# Binding the strand edge and pocket of a SnoaL-like protein

An arginine on a strand of the target stood at the centre of this site, met by both a helix and the tail of a 73-residue minibinder. The target was a SnoaL-like domain-containing protein from Streptomyces. All structures and binding outcomes here were computed, and none was measured experimentally.

Target sequence: MTVPTSREVLEGFLSALQAHGARQAFERYAVEDYVQHNPNAGKGREGAIAYLEEEAAKGGRATVKRIIGDGEMVALHLHMEFADGSPDLAIVDIWRVENGKLVEHWGVAQEISKASVSAMF

Starting binder: MSLAELSQRLYRILMEAESGEEAIRRIDELLEEAKDVDPKKRAFYGESARRAAKEIDNGDRIKILRVLFFPFL

Co-folded model of the target and the binder:
Amino acid sequence: MTVPTSREVLEGFLSALQAHGARQAFERYAVEDYVQHNPNAGKGREGAIAYLEEEAAKGGRATVKRIIGDGEMVALHLHMEFADGSPDLAIVDIWRVENGKLVEHWGVAQEISKASVSAMF
Amino acid sequence: MSLAELSQRLYRILMEAESGEEAIRRIDELLEEAKDVDPKKRAFYGESARRAAKEIDNGDRIKILRVLFFPFL
Repeated sequence: MTVPTSREVLEGFLSALQAHGARQAFERYAVEDYVQHNPNAGKGREGAIAYLEEEAAKGGRATVKRIIGDGEMVALHLHMEFADGSPDLAIVDIWRVENGKLVEHWGVAQEISKASVSAMF
Repeated sequence: MSLAELSQRLYRILMEAESGEEAIRRIDELLEEAKDVDPKKRAFYGESARRAAKEIDNGDRIKILRVLFFPFL
């Protein structure tokens, strides 16, 4: 078994999220003391799981636009749409990866404007 | 059925189906089984899955993997 790249770790995590849900994906791909910088999430891997399960219950669709990086850091650029009609978001999620595991996460979001002069993706 | 279960089963259909037509048929059957899911959320996920099903006939399932049925990470 070769050591996976940070991109491969992220892609495996995203596949596991779709196939098996947040708990299985985080338990497989993230360390227990996972650091989440989203102010709305609780502490550690368990806080991240609870946050994502709560958000997933609202219903949404993430379309991946770009995956950037392949060293210690990997970023995901995506278009987020919500089932409840909330405004779409352009999101960048950033992870630090160590030893084949997600260890730390940051995110930024910008509302998508239909009035934007330039395409936002 | 939970929204998470619906999402996971839709993903399986998209990865297993041999054609977009087969996928759409199976998606529609699953949505009939999922009548206890909030109608708005069910319709949203159904539309998402039907859109992704079009990529099956284009021979590019990588595009399907790039459409994820969950909100903000």

Binder helix 1 lay against target Gln18 to His20, and helix 3 covered target Gly60 and Arg61. The tail paired with that strand's backbone, then reached into a pocket near target Trp95. Each design was made from the template, the best sequence so far. Residues below are the binder's unless marked as the target's.

## The tail and its flanking helices

Design 1 combined Met15→Lys, Phe70→Ile and Phe72→Pro. Met15 had no stable contact, Phe70 touched target Leu17 and Gly60, and Phe72 touched target Ile91. Predicted binding was essentially unchanged, so the template stayed. Ile70 added target Gln18, while Pro72 moved to target Met80 and Phe82, suggesting an even trade in packing.

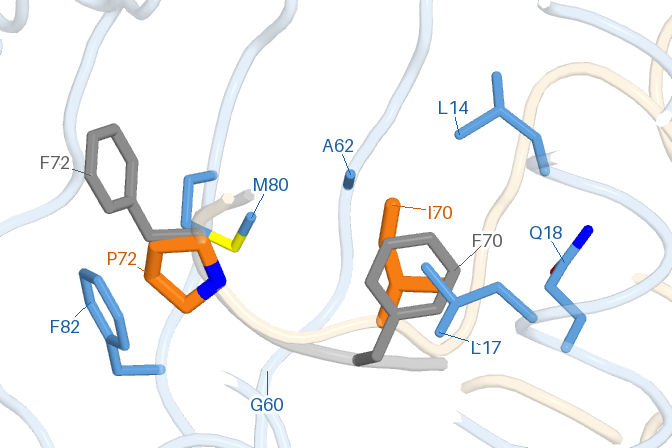
Phe70→Ile and Phe72→Pro near target Leu17, Met80 and Phe82, with old side chains gray, new ones orange and target residues blue. Throughout, dashed lines are the polar contacts of just the one model drawn; the text counts only contacts that most of the models share.

Design 2 made Gln8→Glu, Tyr11→Glu and Leu68→Met. Gln8 and Tyr11 had covered target Gln18 to His20, and Leu68 had met target Gln18 and Ala62. The predicted effect was strongly negative. No reliable binding pose emerged; burying new carboxylates against the target helix may have been costly.

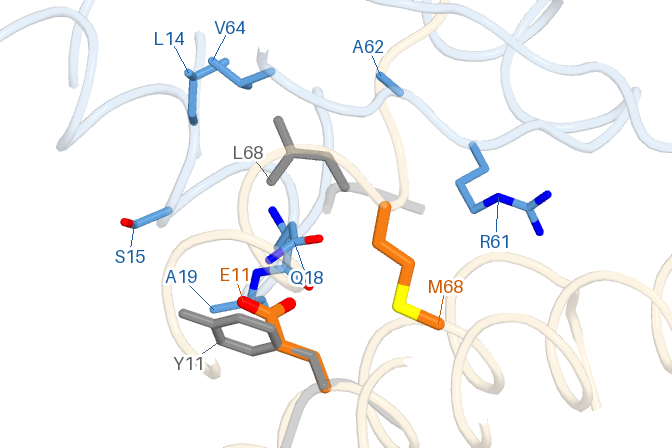
Leu68→Met and Tyr11→Glu overlaid on the template pose near target Gln18, Ala19 and Ala62.

Design 3 carried Leu3→Tyr, Tyr11→Asp and Arg66→Gln. Leu3 had touched target Ala57, Tyr11 target Gln18 and Ala19, and Arg66 target Val64. These mutations were expected to reduce affinity sharply. The binder could not be placed confidently, and an acid at position 11 was again a suspect.

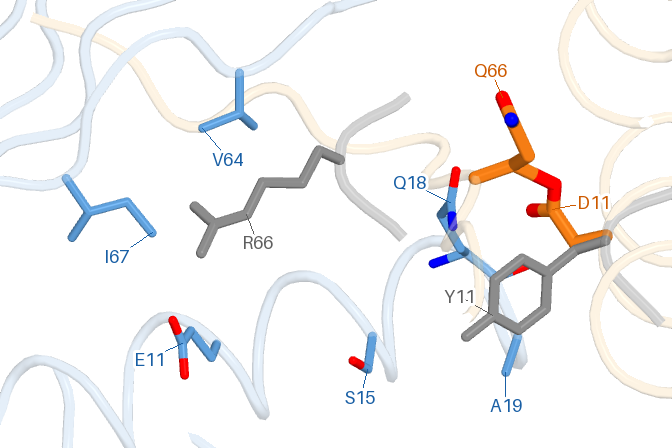
Arg66→Gln and Tyr11→Asp overlaid on the template pose near target Gln18, Ala19 and Val64.

Design 4 introduced Ser48→Glu, Arg51→Trp and Phe69→Tyr. Ser48 had hydrogen-bonded to target Arg61, with Arg51 close by, while Phe69's backbone bonded to target Gln18. The set was predicted to weaken binding greatly. Its pose was too uncertain to reveal why.

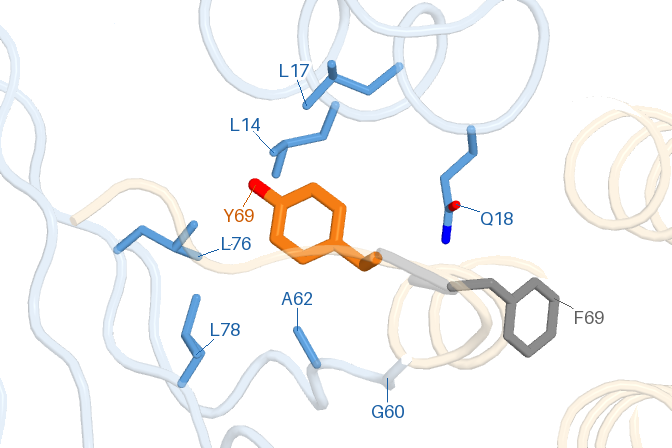
Phe69→Tyr near target Leu14, Leu17 and Gln18.

Design 5 joined Ile24→Arg, away from the interface, to Phe70→Ile and Phe72→Pro, again replacing the rings on target Leu17 and Ile91. The predicted effect was positive, and this became the template. The tail repacked as in design 1, while Arg12 gained target Ala19 and Lys41 gained target Ala83. Since the tail mutations were shared, the difference probably came from adding Arg24 or retaining Met15.

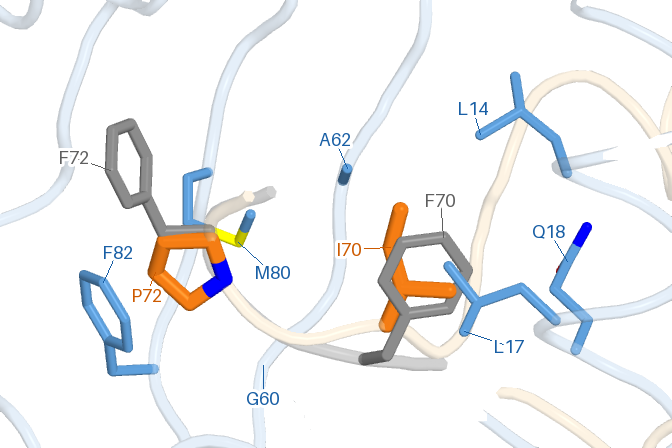
Phe70→Ile and Phe72→Pro near target Leu17, Gln18, Met80 and Phe82.

## The faces of helices 1 and 3

Design 6 made Ser7→Gly, Arg12→Ala and Val37→Ile. Ser7 had grazed target Gln18, Arg12 had bonded to target Ala19's backbone, and Val37 had no lasting contact. Affinity was expected to fall. Neither Gly7 nor Ala12 engaged the target, and glycine may also have loosened helix 1.

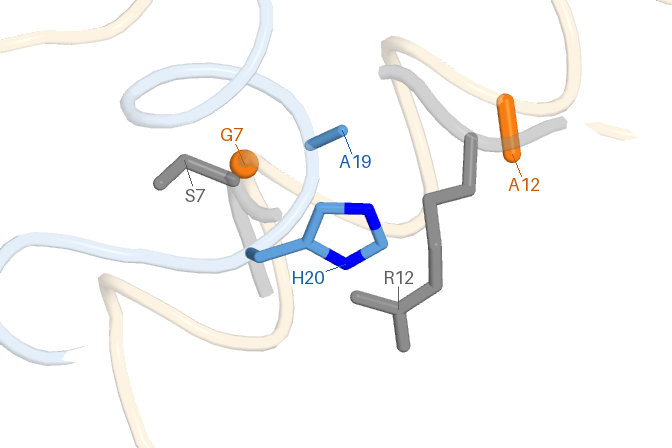
Arg12→Ala and Ser7→Gly near target Ala19 and His20.

Design 7 combined Lys40→Asn, Lys41→Tyr and Phe44→Ile. Both lysines had reached target Ala83, Lys41 also bonding to target Ala57, while Phe44 spanned target Gly60, Arg61 and Glu81 to Ala83. The predicted effect was negative. Tyr41 found new packing, but Ile44 kept only target Arg61 and Ala83. A flat ring probably bridged the neighbouring strands better than a branched side chain.

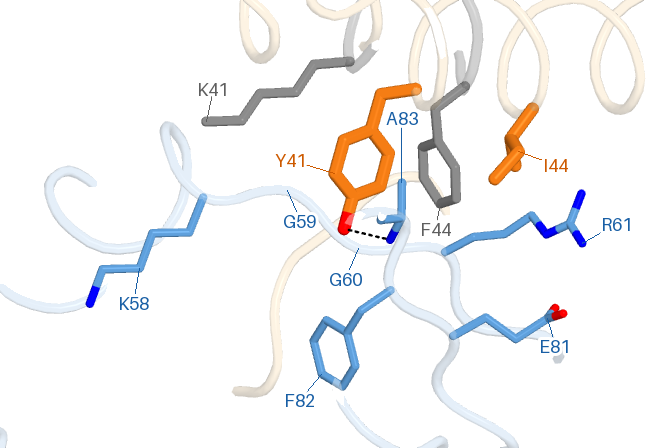
Lys41→Tyr and Phe44→Ile near target Gly60, Arg61, Phe82 and Ala83.

Design 8 introduced Glu29→Ala, Arg51→Glu and Asp60→Asn, all at positions without stable contacts in the template. It was predicted to strengthen binding and became the template. The contacts were unchanged and did not explain the gain. Arg51 had been near target Arg61 in the starting binder, so reversing its charge may have eased repulsion.

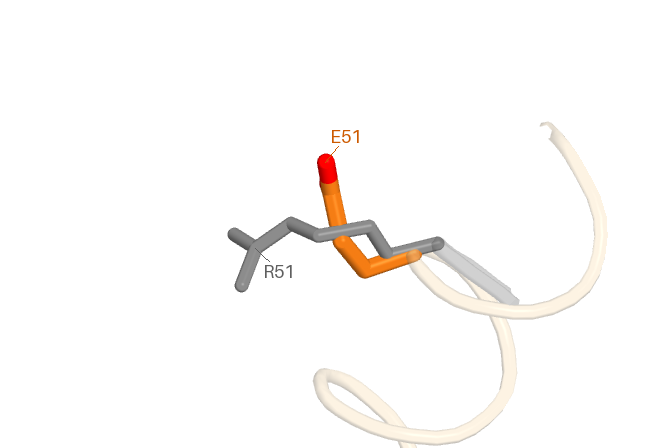
Arg51→Glu, with no target residue close enough to draw.

Design 9 carried Lys41→Arg, Phe44→Ile and Phe69→Val. Lys41 had met target Ala57 and Ala83, Phe44 had bridged the target strands, and Phe69 had bonded to target Gln18. A large loss of affinity was predicted, with no dependable pose. Removing the ring at 44 plausibly contributed again, compounded by either other mutation.

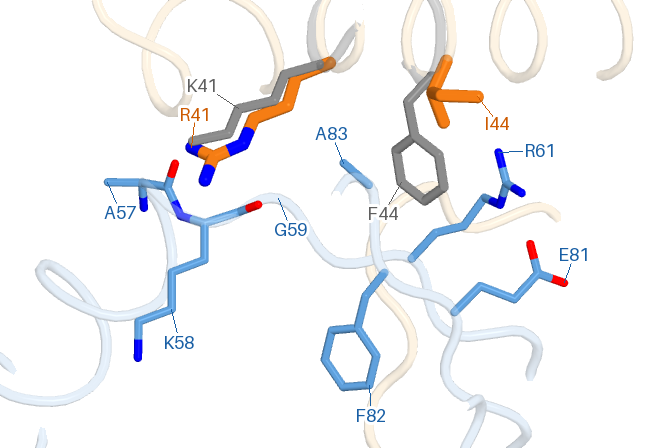
Phe44→Ile and Lys41→Arg overlaid on the template pose near target Ala57, Arg61 and Ala83.

## The strand edge, the pocket and its helical rim

Design 10 made Asp36→Glu, Ile64→Val and Arg66→Lys. Only Arg66 had engaged the target, packing and pairing backbones with target Val64 near the like charge of target Arg7. The mutations were predicted to weaken binding. Lys66 kept the backbone bond without the packing, and Leu68 lost target Leu14, suggesting a looser fit.

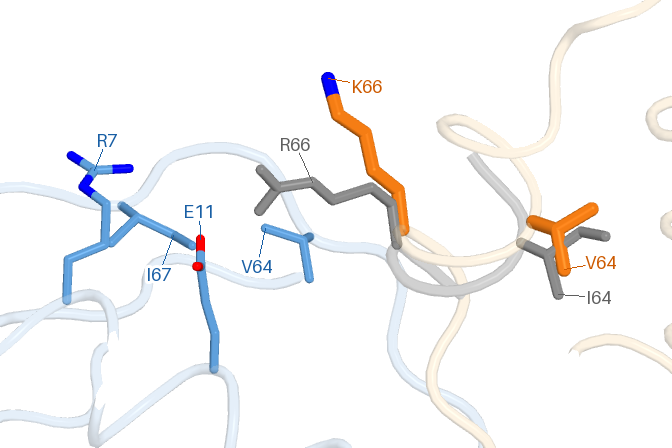
Arg66→Lys and Ile64→Val near target Arg7 and Val64.

Design 11 combined Arg12→Gln, Tyr45→Lys and Leu73→Glu. Arg12 had touched target Ala19, Tyr45 target Gly59 and Gly60, and Leu73 target Gln36, Leu52 and Trp95. The predicted effect was strongly negative, and the pose was unresolved. A carboxylate would likely suit the pocket's nonpolar wall poorly, though losing Tyr45 could have mattered as much.

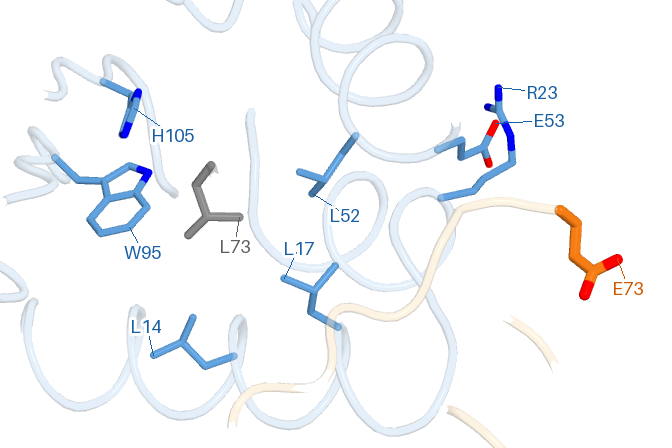
Leu73→Glu overlaid on the template pose near target Leu52 and Trp95.

Design 12 introduced Leu3→Met, Tyr11→Arg and Leu73→Tyr. Leu3 had brushed target Ala56 to Gly59, Tyr11 had covered target Gln18 and Ala19, and Leu73 had rested on target Leu52 and Trp95. The set was expected to reduce affinity greatly. Positions 11 and 12 lost target Ala19, and Tyr73 turned toward target Tyr51, Glu55, Met80 and Ile91, perhaps too large for leucine's place.

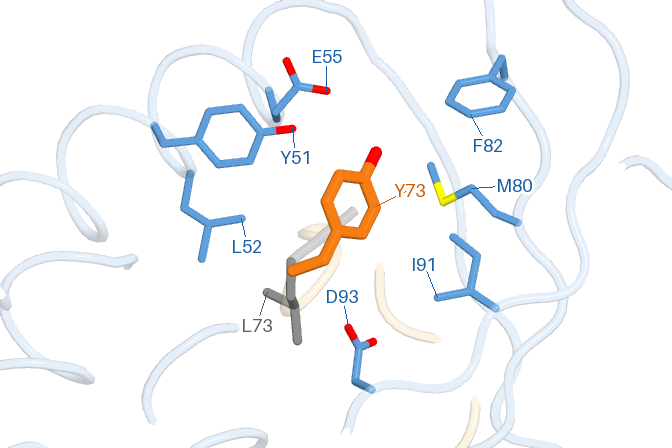
Leu73→Tyr among target Tyr51, Leu52, Glu55, Met80 and Ile91.

Design 13 made Ala52→Leu, Ile62→Glu and Arg66→Lys, where only Arg66 had a steady partner, target Val64, and lay near target Arg7. It was expected to enhance affinity and became the template. Lys66 kept both bond and packing, and Phe69 gained target Arg61, although Arg12 and Ser48 lost their hydrogen bonds. Because Lys66 also appeared in design 10, the accompanying mutations probably made the difference, perhaps through the binder's own fold.

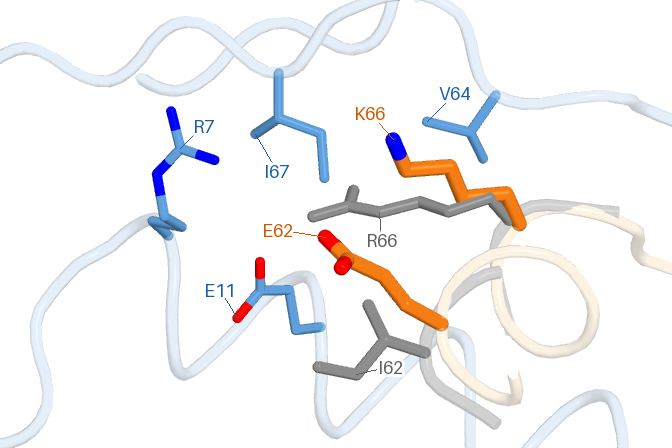
Arg66→Lys and Ile62→Glu near target Arg7 and Val64.

Design 14 carried Tyr11→Lys, Leu68→Lys and Leu73→Pro. Tyr11 had lain on target Gln18 and Ala19, Leu68 on target Leu14 and Gln18, and Leu73 in the pocket. Binding was predicted to weaken severely. The pose shifted, Lys11 disengaged, Lys68 lost target Leu14, and Pro73 sat at target Ala19. Losing several nonpolar anchors together probably unseated the binder.

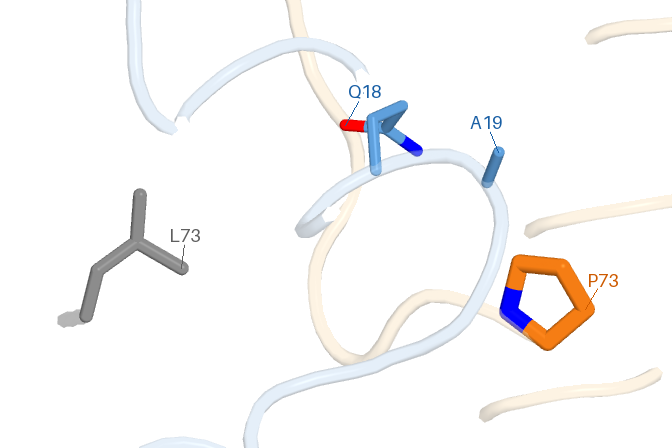
Leu73→Pro near target Gln18 and Ala19, with the template overlaid on the new pose.

Design 15 combined Ser2→Thr, Ser7→Ala and Leu14→Phe, none at a steady contact. The predicted effect was about neutral, and the template stayed. The new residues also made no lasting contact, and gains and losses elsewhere apparently balanced.

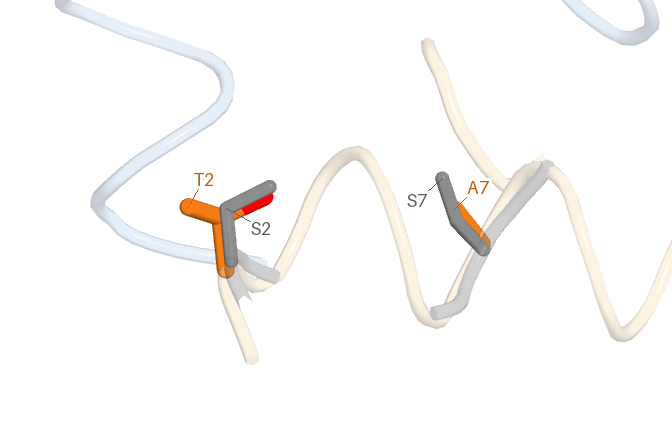
Ser2→Thr and Ser7→Ala, with no target residue close enough to draw.

Design 16 made Tyr11→Thr, Leu68→Phe and Leu73→Ile. The first two positions had covered target Leu14, Gln18 and Ala19, and the third target Leu52 and Trp95. Expected affinity dropped steeply. Phe68 added target Val64, but Thr11 and Ile73 only skimmed the surface, and Ile70 lost its backbone bond to target Gly60. Shape seemed to matter as well as hydrophobicity.

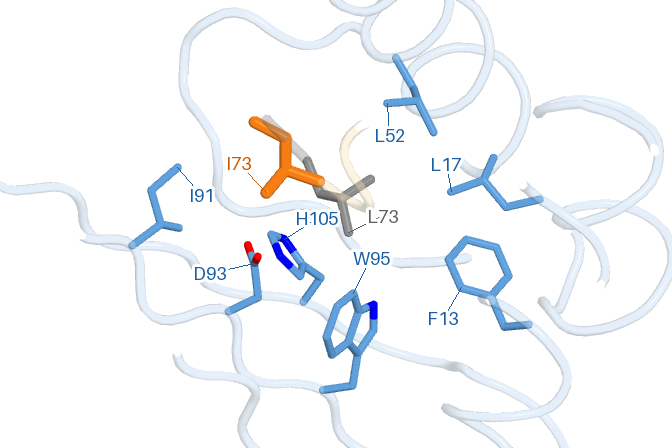
Leu73→Ile near target Leu52, Ile91, Asp93 and Trp95.

Design 17 introduced Gln8→Arg, Pro71→Leu and Leu73→Pro. Gln8 had touched target Ala19 and His20, Pro71 target Glu55 and Ala56, and Leu73 target Gln36, Leu52 and Trp95. The predicted effect was strongly negative. Arg8 kept its partners and Pro73 still reached the pocket, but the tail's hydrogen bonds to target Gln36 and Gly60 disappeared. Moving a proline probably distorted the backbone.

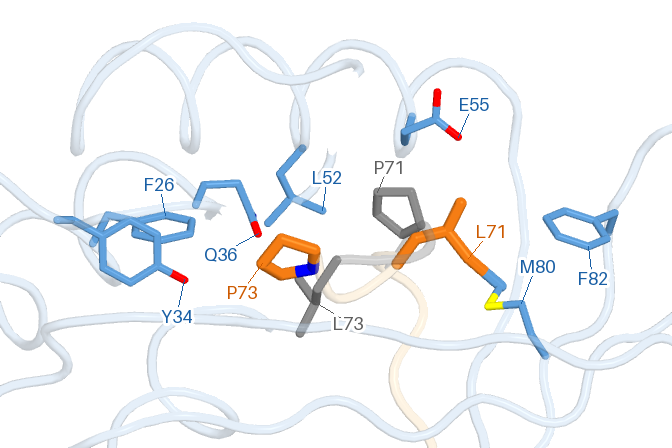
Leu73→Pro and Pro71→Leu near target Phe26, Gln36, Leu52 and Met80.

## The whole interface

Design 13 was the best, with predicted binding far stronger than at the start. It carried Ile24→Arg, Glu29→Ala, Arg51→Glu, Ala52→Leu, Asp60→Asn, Ile62→Glu, Arg66→Lys, Phe70→Ile and Phe72→Pro.

Final binder: MSLAELSQRLYRILMEAESGEEARRRIDALLEEAKDVDPKKRAFYGESARELAKEIDNGNREKILKVLFIPPL

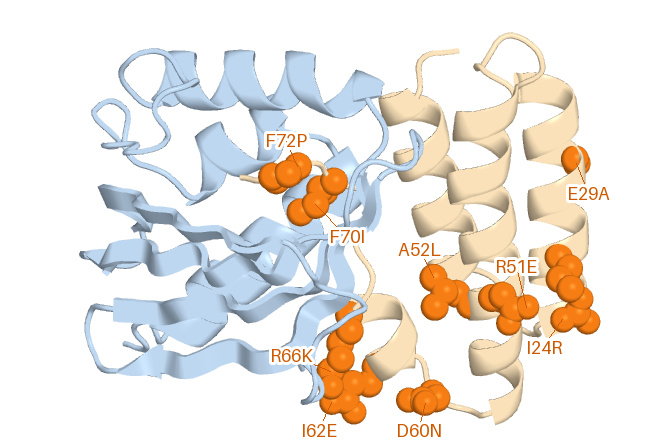
The final complex, with the target pale blue, the binder pale orange and side chains that differ from the start as orange spheres.

The predictions favored backbone pairing from positions 66, 68 and 70 to target Val64, Ala62 and Gly60, together with a nonpolar tail: Leu68 on target Leu14, Ile70 on target Leu17, prolines at 71 and 72, and Leu73 against target Leu52 and Trp95. They also favored aromatic rings on the helices, with Tyr11 over target Gln18 and Ala19, Phe44 across target Arg61 and Phe82, and Tyr45 on target Gly59 and Gly60. Glutamate at 51 may have suited the positive charge of target Arg61.

Every design that replaced Tyr11, Phe44, Leu68, Phe69 or Leu73 was predicted to bind more weakly, although none of these mutations was tested alone. The predictions thus favored keeping those residues and varying the scaffold around them, while avoiding charges at nonpolar contacts, smaller replacements for the helix rings, and tail changes that broke the backbone pairing.